# Mutating an antibody Fv against a Paenibacillus transcriptional regulator

Target, a Paenibacillus transcriptional regulator (possibly a single domain): MRLSQKSLEIACSILNYQNKRGMPPTVDEIRNFVGLRNRSTVYAHLKKLKEEGVVDWVSGESRTLNVLRSDFVVSEYARLLHEKRSDYIYK

Starting Fv, with heavy and light chains each numbered sequentially: VH: EVQLVESGGGLIQPGGSLRLSCAASGLTLSDHDMHWVRQAPGKGLEWVSVLWDSGNTKYADSVKGRFTISRNNSKNTLYLQMNSLRAEDTAIYYCARELLHILDSWGQGTLVTVSS VL: DIQMTQSPSSVSASVGDRVTITCRASQGYSFLSAWYQQKPGKAPQLLIYAAKYLDSGVPPRFSGSGSGTDFTLTITSLQPEDFASYYCQQYFYGEGITFGGGTKVEIK

Predicted structure:
């Protein structure tokens, strides 16, 4: 299973923020961090991540996002980086 | 092969202005998030600024309001406009391409010396 | 406010030595980290990403590890081409890139 780059960035931002602040980010904070214009776009990615078992949250409650599969997020980051680096290096 | 070549460094007095250029080949600048990173003589690396492929920008607090990052897509060239220069801005300035939160390609740098 | 403490600031070593460099974040932590090598008179080059993955072409004598606030770079058998400066990097969403202070690895 492969995450889109933006879905991956969102998952990374949740882990990164939790590690820095000791609490999960809000959807609006994520939107700003990953450069999206609309909260609905962030929610669409979060829904996909939840369907894949990567994140969960309490509906209607702020600051309840939780990354369930942090090792998967790290490995997907490495895979995507390797893939993109190969696309540019061979040119 | 990706190549980034900085130019425009030199000796300038405090309060002066200077524009750095970073000519890119092997990549299209507008497709990438691009950074300036500086290194004072004998010191470590300091992040300066980013220009995202969207055109949005961000700056380190130490340069905010004085430096402006930009690009010219037809020339495939990144710029750093530096105004109100101070002695602490003395450094080698590198441009770098970001790939997923890491700087995977760097230029060789251009030296800026701010001295009276 | 995030500070990166990289130690040691320098190390004197001989070819064949094991060298370990550490990087610590002052508060919070991020798994989004990298290590860079900078040879004298040259730009930095990516060495390790995501704490432990070697960039393409990096010899296996280099390794990275870490979690939480602590990250290490280890060279298991130092070679002449490894005498250089090494920098850790963290990425924090909302704050950007922060570098460690650097470690200069010198010939004894």
């Amino acid at each position: 299973m492969r995450l889109s780059q933006k879905s991956l960035e969102i998952a990374c931002s949740i882990l990164n923020y939790q590690n820095k602040r000791g609490m999960p980010p809000t959807v609006d904070e994520i939107r700003n961090f990953v450069g999206l214009r609309n909260r609905s776009t962030v929610y669409a990615h979060l829904k996909k991540l939840k369907e894949e078992g990567v994140v969960d949250w309490v509906s209607g409650e702020s600051r309840t996002l939780n990354v369930l599969r942090s090792d998967f997020v790290v490995s997907e980051y490495a895979r995507l980086l390797h893939e993109k680096r190969s696309d540019y290096i061979y040119k | 092969e990706v190549q980034l070549v900085e130019s425009g460094g030199g000796l300038i007095q405090p309060g002066g202005s200077l524009r750095l250029s970073c000519a890119a080949s092997g990549l299209t600048l507008s497709d990438h998030d691009m950074h300036w990173v500086r290194q004072a003589p004998g010191k470590g690396l300091e992040w300066v600024s980013v220009l995202w492929d969207s055109g949005n920008t961000k700056y380190a607090d130490s340069v905010k309001g004085r430096f402006t990052i930009s690009r010219n897509n037809s020339k495939n060239t990144l710029y750093l406009q530096m105004n109100s220069l101070r002695a602490e801005d003395t450094a080698i300035y590198y441009c770098a391409r970001e790939l997923l939160h890491i700087l995977d390609s760097w230029g060789q740098g251009t030296l800026v010396t701010v001295s009276s | 406010d995030i500070q990166m403490t990289q130690s040691p600031s320098s190390v004197s070593a001989s070819v064949g030595d094991r060298v370990t460099i550490t990087c610590r974040a002052s508060q919070g932590y991020s798994f989004l980290s990298a290590w860079y090598q900078q040879k004298p008179g040259k730009a930095p080059q990516l060495l390790i990403y995501a704490a432990k993955y070697l960039d393409s072409g990096v010899p296996p004598r280099f390794s990275g590890s870490g979690s939480g606030t602590d990250f290490t770079l280890t060279i298991t058998s130092l070679q002449p081409e490894d005498f250089a400066s090494y920098y850790c990097q963290q990425y924090f969403y909302g704050e950007g890139i922060t570098f460690g202070g650097g470690t200069k690895v010198e010939i004894k």

All structures and binding outcomes here were computed rather than measured.

## 1. Heavy I102P/light Y29F

The predicted effect of heavy I102P/light Y29F was a decrease in binding. Heavy I102 had rested against target L81, whereas proline only grazed target R85, and nearby heavy L99 lost its packing. Light F29 kept the backbone hydrogen bond to target N19, making the proline the likelier culprit. The starting design remained the parent.

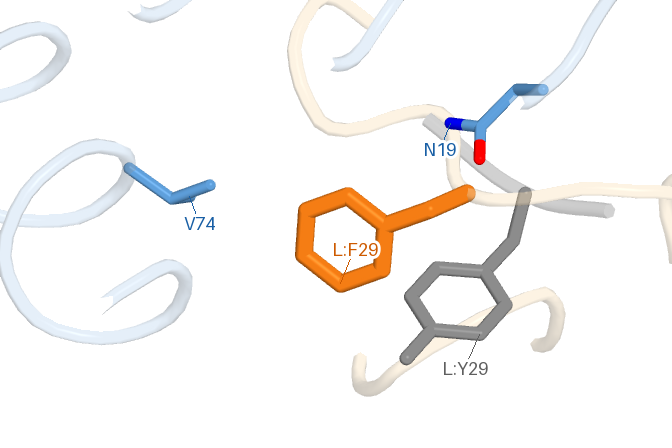
Light Y29F near target N19 and V74, with the parent overlaid on the new pose (old side chain gray, new orange, target residues blue). Here and below, any dashes link polar atoms that lie close in one sampled model; the discussion ignores those that don't recur across predictions.

## 2. Heavy R97E/light L32V

Modelling indicated that heavy R97E/light L32V diminished binding. Light V32 still packed against target Y77, and heavy R97 had only brushed target Y88. Indirect losses may have mattered more: heavy L99 left target L81 and K84, and heavy L100 lost its backbone hydrogen bond to target Y77. Neither mutation was kept.

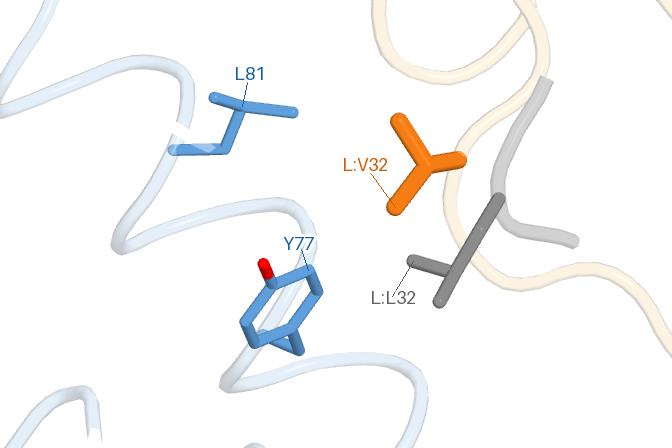
Light L32V beside target Y77 and L81, with the parent overlaid on the new pose.

## 3. Heavy L100K/light F92Y

Heavy L100K/light F92Y was expected to lower affinity. In CDR-H3, L100 had contacted target Q5, L80, L81 and K84 and hydrogen-bonded to target Y77 through its backbone. Lysine retained only L81, plausibly because a charged tip suited this largely nonpolar patch poorly. Light Y92 also gave up the packing on target K20. The parent stood.

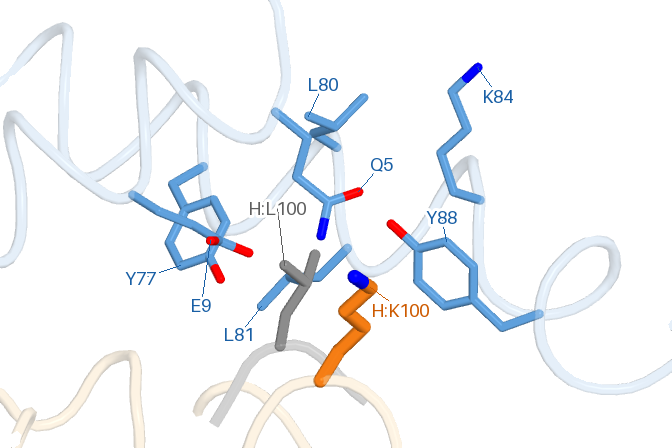
Heavy L100K among target Q5, E9, Y77, L80, L81, K84 and Y88.

## 4. Heavy L100P/light L32I

With heavy L100P/light L32I in place, predicted binding fell sharply. Light I32 kept target Y77 and added L81, but heavy P100 held only target L81. Proline has less reach than leucine and no backbone NH, which could explain the lost packing and the broken hydrogen bond to target Y77. The mutant was discarded.

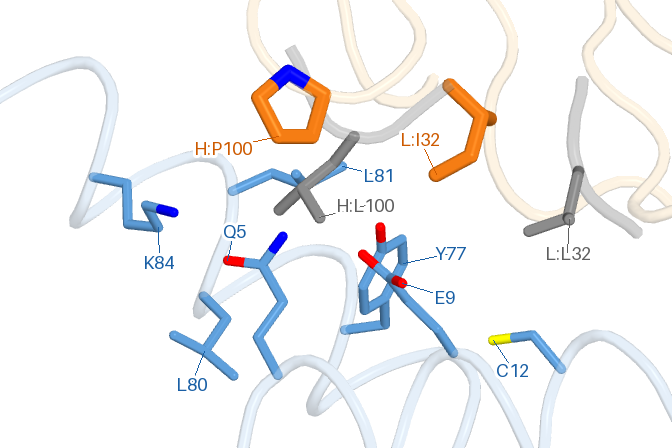
Heavy L100P and light L32I with target Q5, E9, C12, Y77, L80, L81 and K84.

## 5. Light G28R/F92L

Upon light G28R/F92L, the complex was predicted to form less readily. Light R28 gained a backbone hydrogen bond to target N19, and position 92 traded target K20 for N16. Farther away, heavy L99 lost its packing on target L81, K84 and R85, perhaps outweighing the gains. The parent was unchanged.

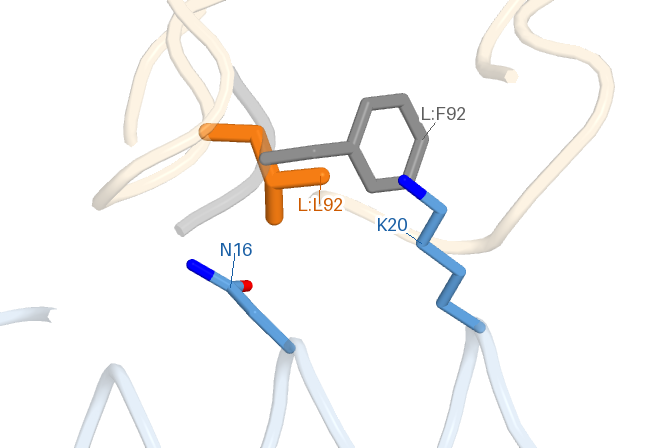
Light F92L near target N16 and K20.

## 6. Light Y29L/Y93F

The computed change in binding for light Y29L/Y93F was a decrease. In CDR-L3, F93 preserved the packing on target C12, S13, N16 and F33 but lost hydrogen bonds to target N16 and the backbone of E9. Light L29 exchanged a hydrogen bond to target N19 for packing. These polar losses offered a possible explanation, and both mutations were dropped.

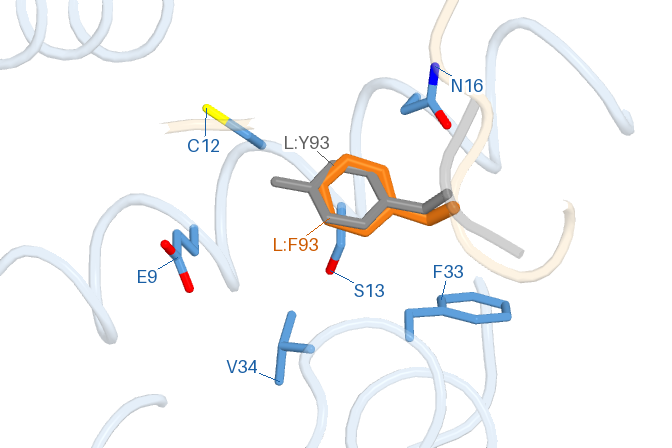
Light Y93F with target E9, C12, S13, N16, F33 and V34.

## 7. Heavy N56V/light F92G

Modelling indicated that heavy N56V/light F92G boosted binding. In CDR-H2, N56 had made no lasting contact, whereas valine packed against G35 and R37 in a target loop, and heavy W52 reached target V34. Light G92 relinquished target K20, and heavy D33 and E98 came close to the like-charged target E9.

The wider interface probably outweighed these costs, although glycine might also have helped by relaxing CDR-L3. This mutant became the parent.

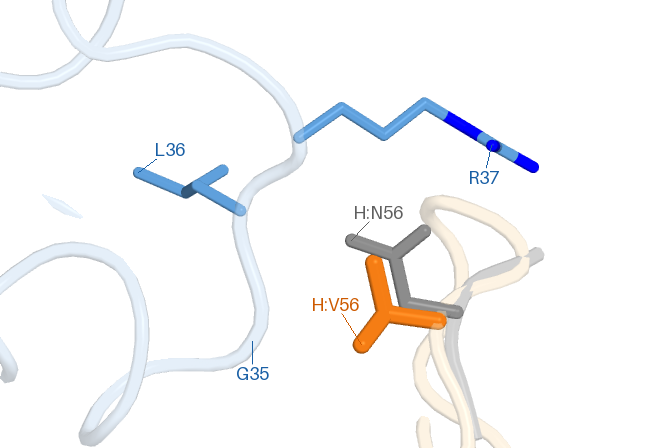
Heavy N56V beside target G35, L36 and R37, with the previous parent overlaid on the new pose.

## 8. Heavy S54L/light G28A

Heavy S54L/light G28A was expected to lower affinity greatly, and the complex could not be modelled reliably. In the parent, heavy S54 had hydrogen-bonded to the backbone of target G35 and, through its own backbone, to target R37. Light G28 had made a backbone hydrogen bond to target N19. Losing the serine hydroxyl or crowding either loop might have been responsible. Neither mutation was retained.

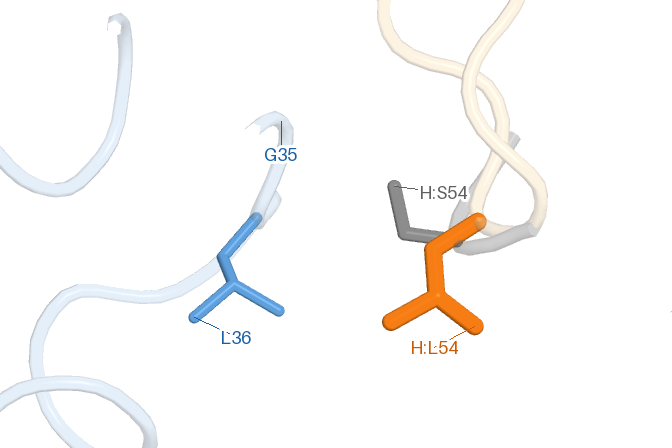
Heavy S54L near target G35 and L36.

## 9. Light L32Y/Y49F

With light L32Y/Y49F in place, predicted binding dropped steeply. Light Y32 kept target N16 and Y77 and added packing and a hydrogen bond to target C12. Framework residue F49 kept target L81 and H82 and added A78. These gains left the decline unexplained, and the parent stood.

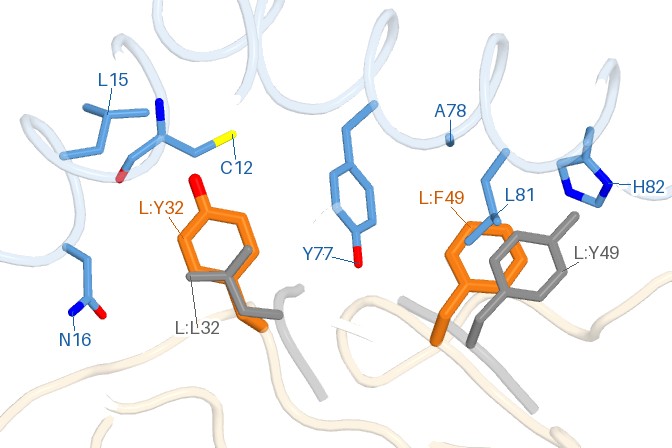
Light L32Y and Y49F with target C12, L15, N16, Y77, A78, L81 and H82.

## 10. Light Y29R/Y93R

Upon light Y29R/Y93R, the modelled complex formed far less readily. Light Y29 had packed on target L15, N16 and N19, and light Y93 on target C12, S13, N16 and F33. The arginines managed only a backbone hydrogen bond and a glancing contact, both with N19.

The pose shifted, and heavy W52 and S54 lost target V34 and G35. Added positive charge near target K20 may have contributed. The mutant was rejected.

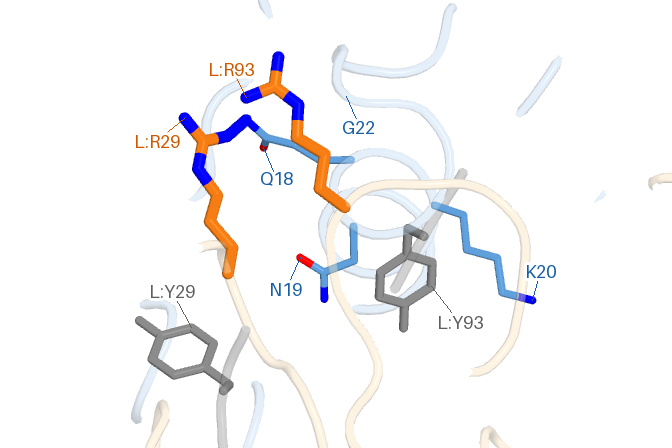
Light Y29R and Y93R near target Q18, N19, K20 and G22, with the parent overlaid on the new pose.

## 11. Heavy H101F/light K52S

The predicted effect of heavy H101F/light K52S was an increase in binding. In CDR-H3, H101 had packed only on target E9, while phenylalanine also reached target C12 and F33. Light L32 joined it against F33, and light S30 hydrogen-bonded to target N16.

Light position 52 made no persistent contact before or after. The more hydrophobic ring was therefore the likelier source of the gain, though it was not tested alone. Both mutations passed into the new parent.

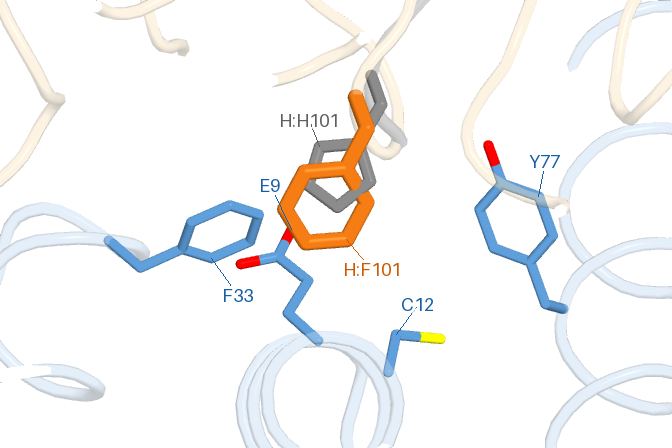
Heavy H101F with target E9, C12, F33 and Y77.

## 12. Heavy L100V/light Y93G

Modelling indicated that heavy L100V/light Y93G left binding about the same. Heavy V100 lost target E9 and L80 but, unlike lysine or proline, kept Q5, L81 and the backbone hydrogen bond to Y77. Light G93 gave up packing on target S13, Y17, E29 and F33, while light Y29 gained target L15 and N19. The tyrosine at 93 thus appeared dispensable in this setting, but the parent was retained.

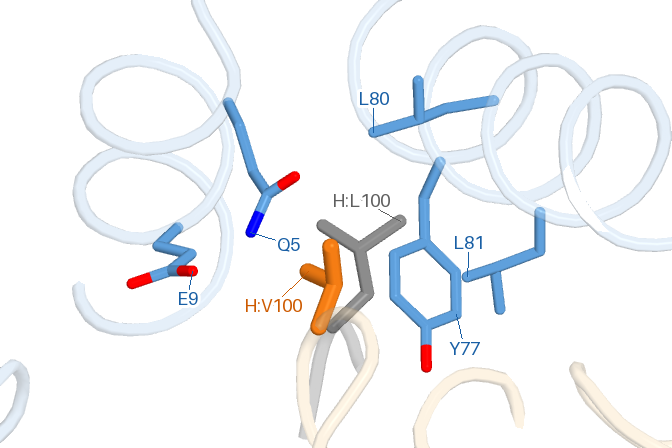
Heavy L100V among target Q5, E9, Y77, L80 and L81.

## 13. Heavy D33N/light Y29F

Heavy D33N/light Y29F was expected to raise affinity. The contacts gave no reason: heavy position 33 in CDR-H1 had no stable partner before or after, and light position 29 still only skimmed target N19. Because D33 had approached target E9 in an earlier parent, neutral asparagine may have eased repulsion. This mutant became the parent.

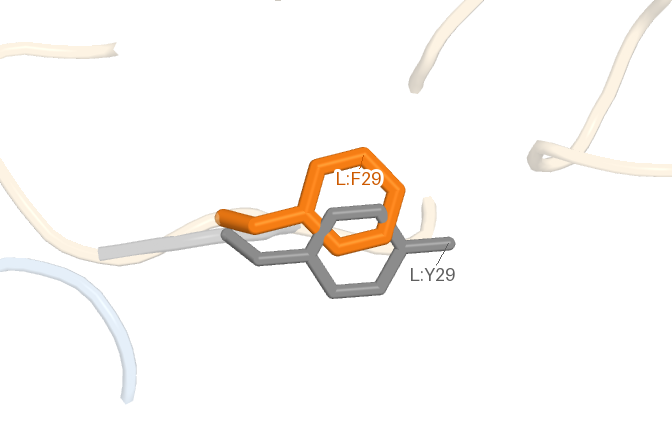
Light Y29F, with no target residue close enough to be drawn.

## 14. Heavy I102P/light Y93W

With heavy I102P/light Y93W in place, predicted binding fell markedly. Light Y93 had by now settled against target Y17, K20 and R21, but tryptophan lay on target C12, S13, N16, F33 and V34. Heavy F101 lost target E9 and F33, suggesting that the two rings competed for space. Heavy P102 still touched target L81, yet could have shared the blame. Neither mutation was kept.

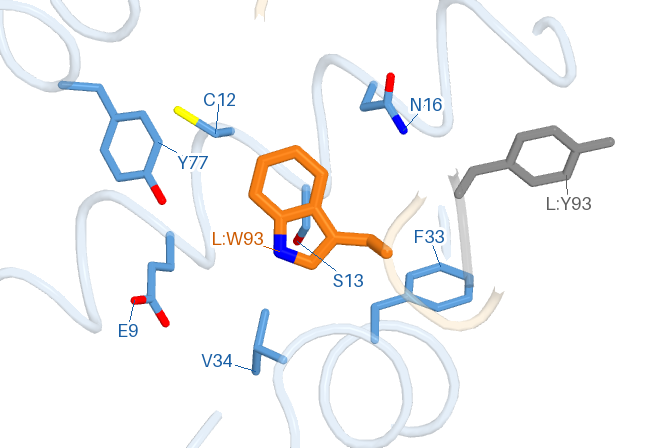
Light Y93W with target E9, C12, S13, N16, F33, V34 and Y77, with the parent overlaid on the new pose.

## 15. Heavy R97Y/I102M

Upon heavy R97Y/I102M, the complex was predicted to form less readily. Heavy position 97 remained at the fringe of target Y88, while M102 only brushed target Y77 and L81. Heavy D104 lost its backbone hydrogen bond to target R85, and light Y49 its packing on target H82. Flexible methionine may have supported this region less well than branched isoleucine. The parent stood.

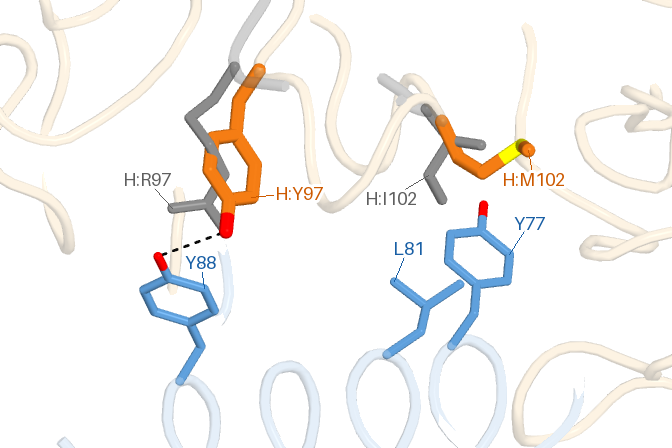
Heavy R97Y and I102M near target Y77, L81 and Y88.

## 16. Heavy L27I/G55D

The computed change in binding for heavy L27I/G55D was negligible. Heavy position 27 stayed clear of the target, and D55, like the glycine before it, only grazed target R37. The opposite charges formed no salt bridge, and the mutations were not adopted.

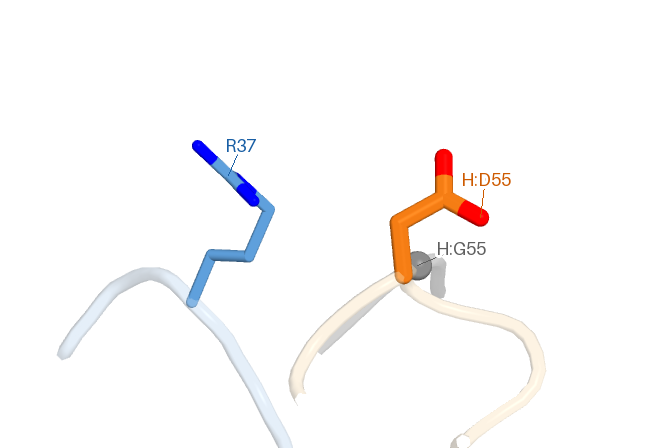
Heavy G55D near target R37.

## What the predictions favored

The best design was mutant 13, carrying heavy D33N/N56V/H101F and light Y29F/K52S/F92G. It had a confidently modelled interface and was predicted to bind far better than the starting Fv.

Final sequence: VH: EVQLVESGGGLIQPGGSLRLSCAASGLTLSDHNMHWVRQAPGKGLEWVSVLWDSGVTKYADSVKGRFTISRNNSKNTLYLQMNSLRAEDTAIYYCARELLFILDSWGQGTLVTVSS VL: DIQMTQSPSSVSASVGDRVTITCRASQGFSFLSAWYQQKPGKAPQLLIYAASYLDSGVPPRFSGSGSGTDFTLTITSLQPEDFASYYCQQYGYGEGITFGGGTKVEIK

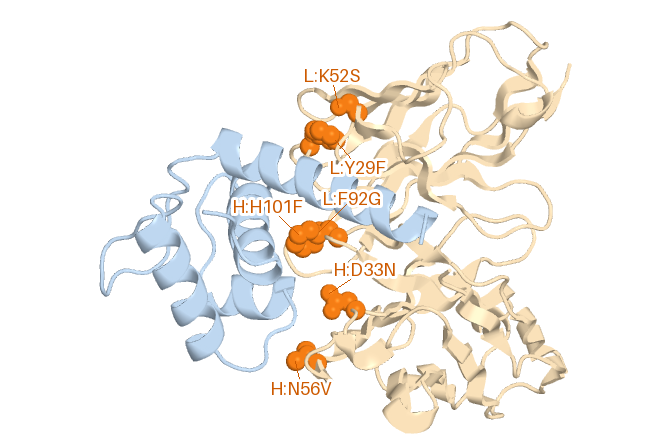
The final complex, with the target pale blue, the binder pale orange and the side chains that differ from the start as orange spheres.

The predictions favored hydrophobic CDR-H3 residues against the target's helices. Heavy L99, L100 and I102 surrounded target L81, with valine tolerated at heavy 100. Aromatic heavy F101 and light F31 and L32 covered the surface formed by target C12, F33 and Y77.

At the target's V34–R37 stretch, the preferred combination was aromatic heavy W52, small hydrogen-bonding S54 and compact, nonpolar V56. Polar contacts completed the interface: acidic heavy D104 and light D55 formed salt bridges with target R85, while light S30 and Y49 hydrogen-bonded to target N16 and H82, respectively. Light 92 needed no side chain.

Because mutations came in pairs, individual effects remained inferences. On that basis, the predictions argued against proline at heavy 100 or 102, lysine at heavy 100, methionine at heavy 102, added bulk at heavy 54 or light 32, and arginine or tryptophan at light 93. More tentatively, they favored keeping the binder's acidic side chains away from target E9.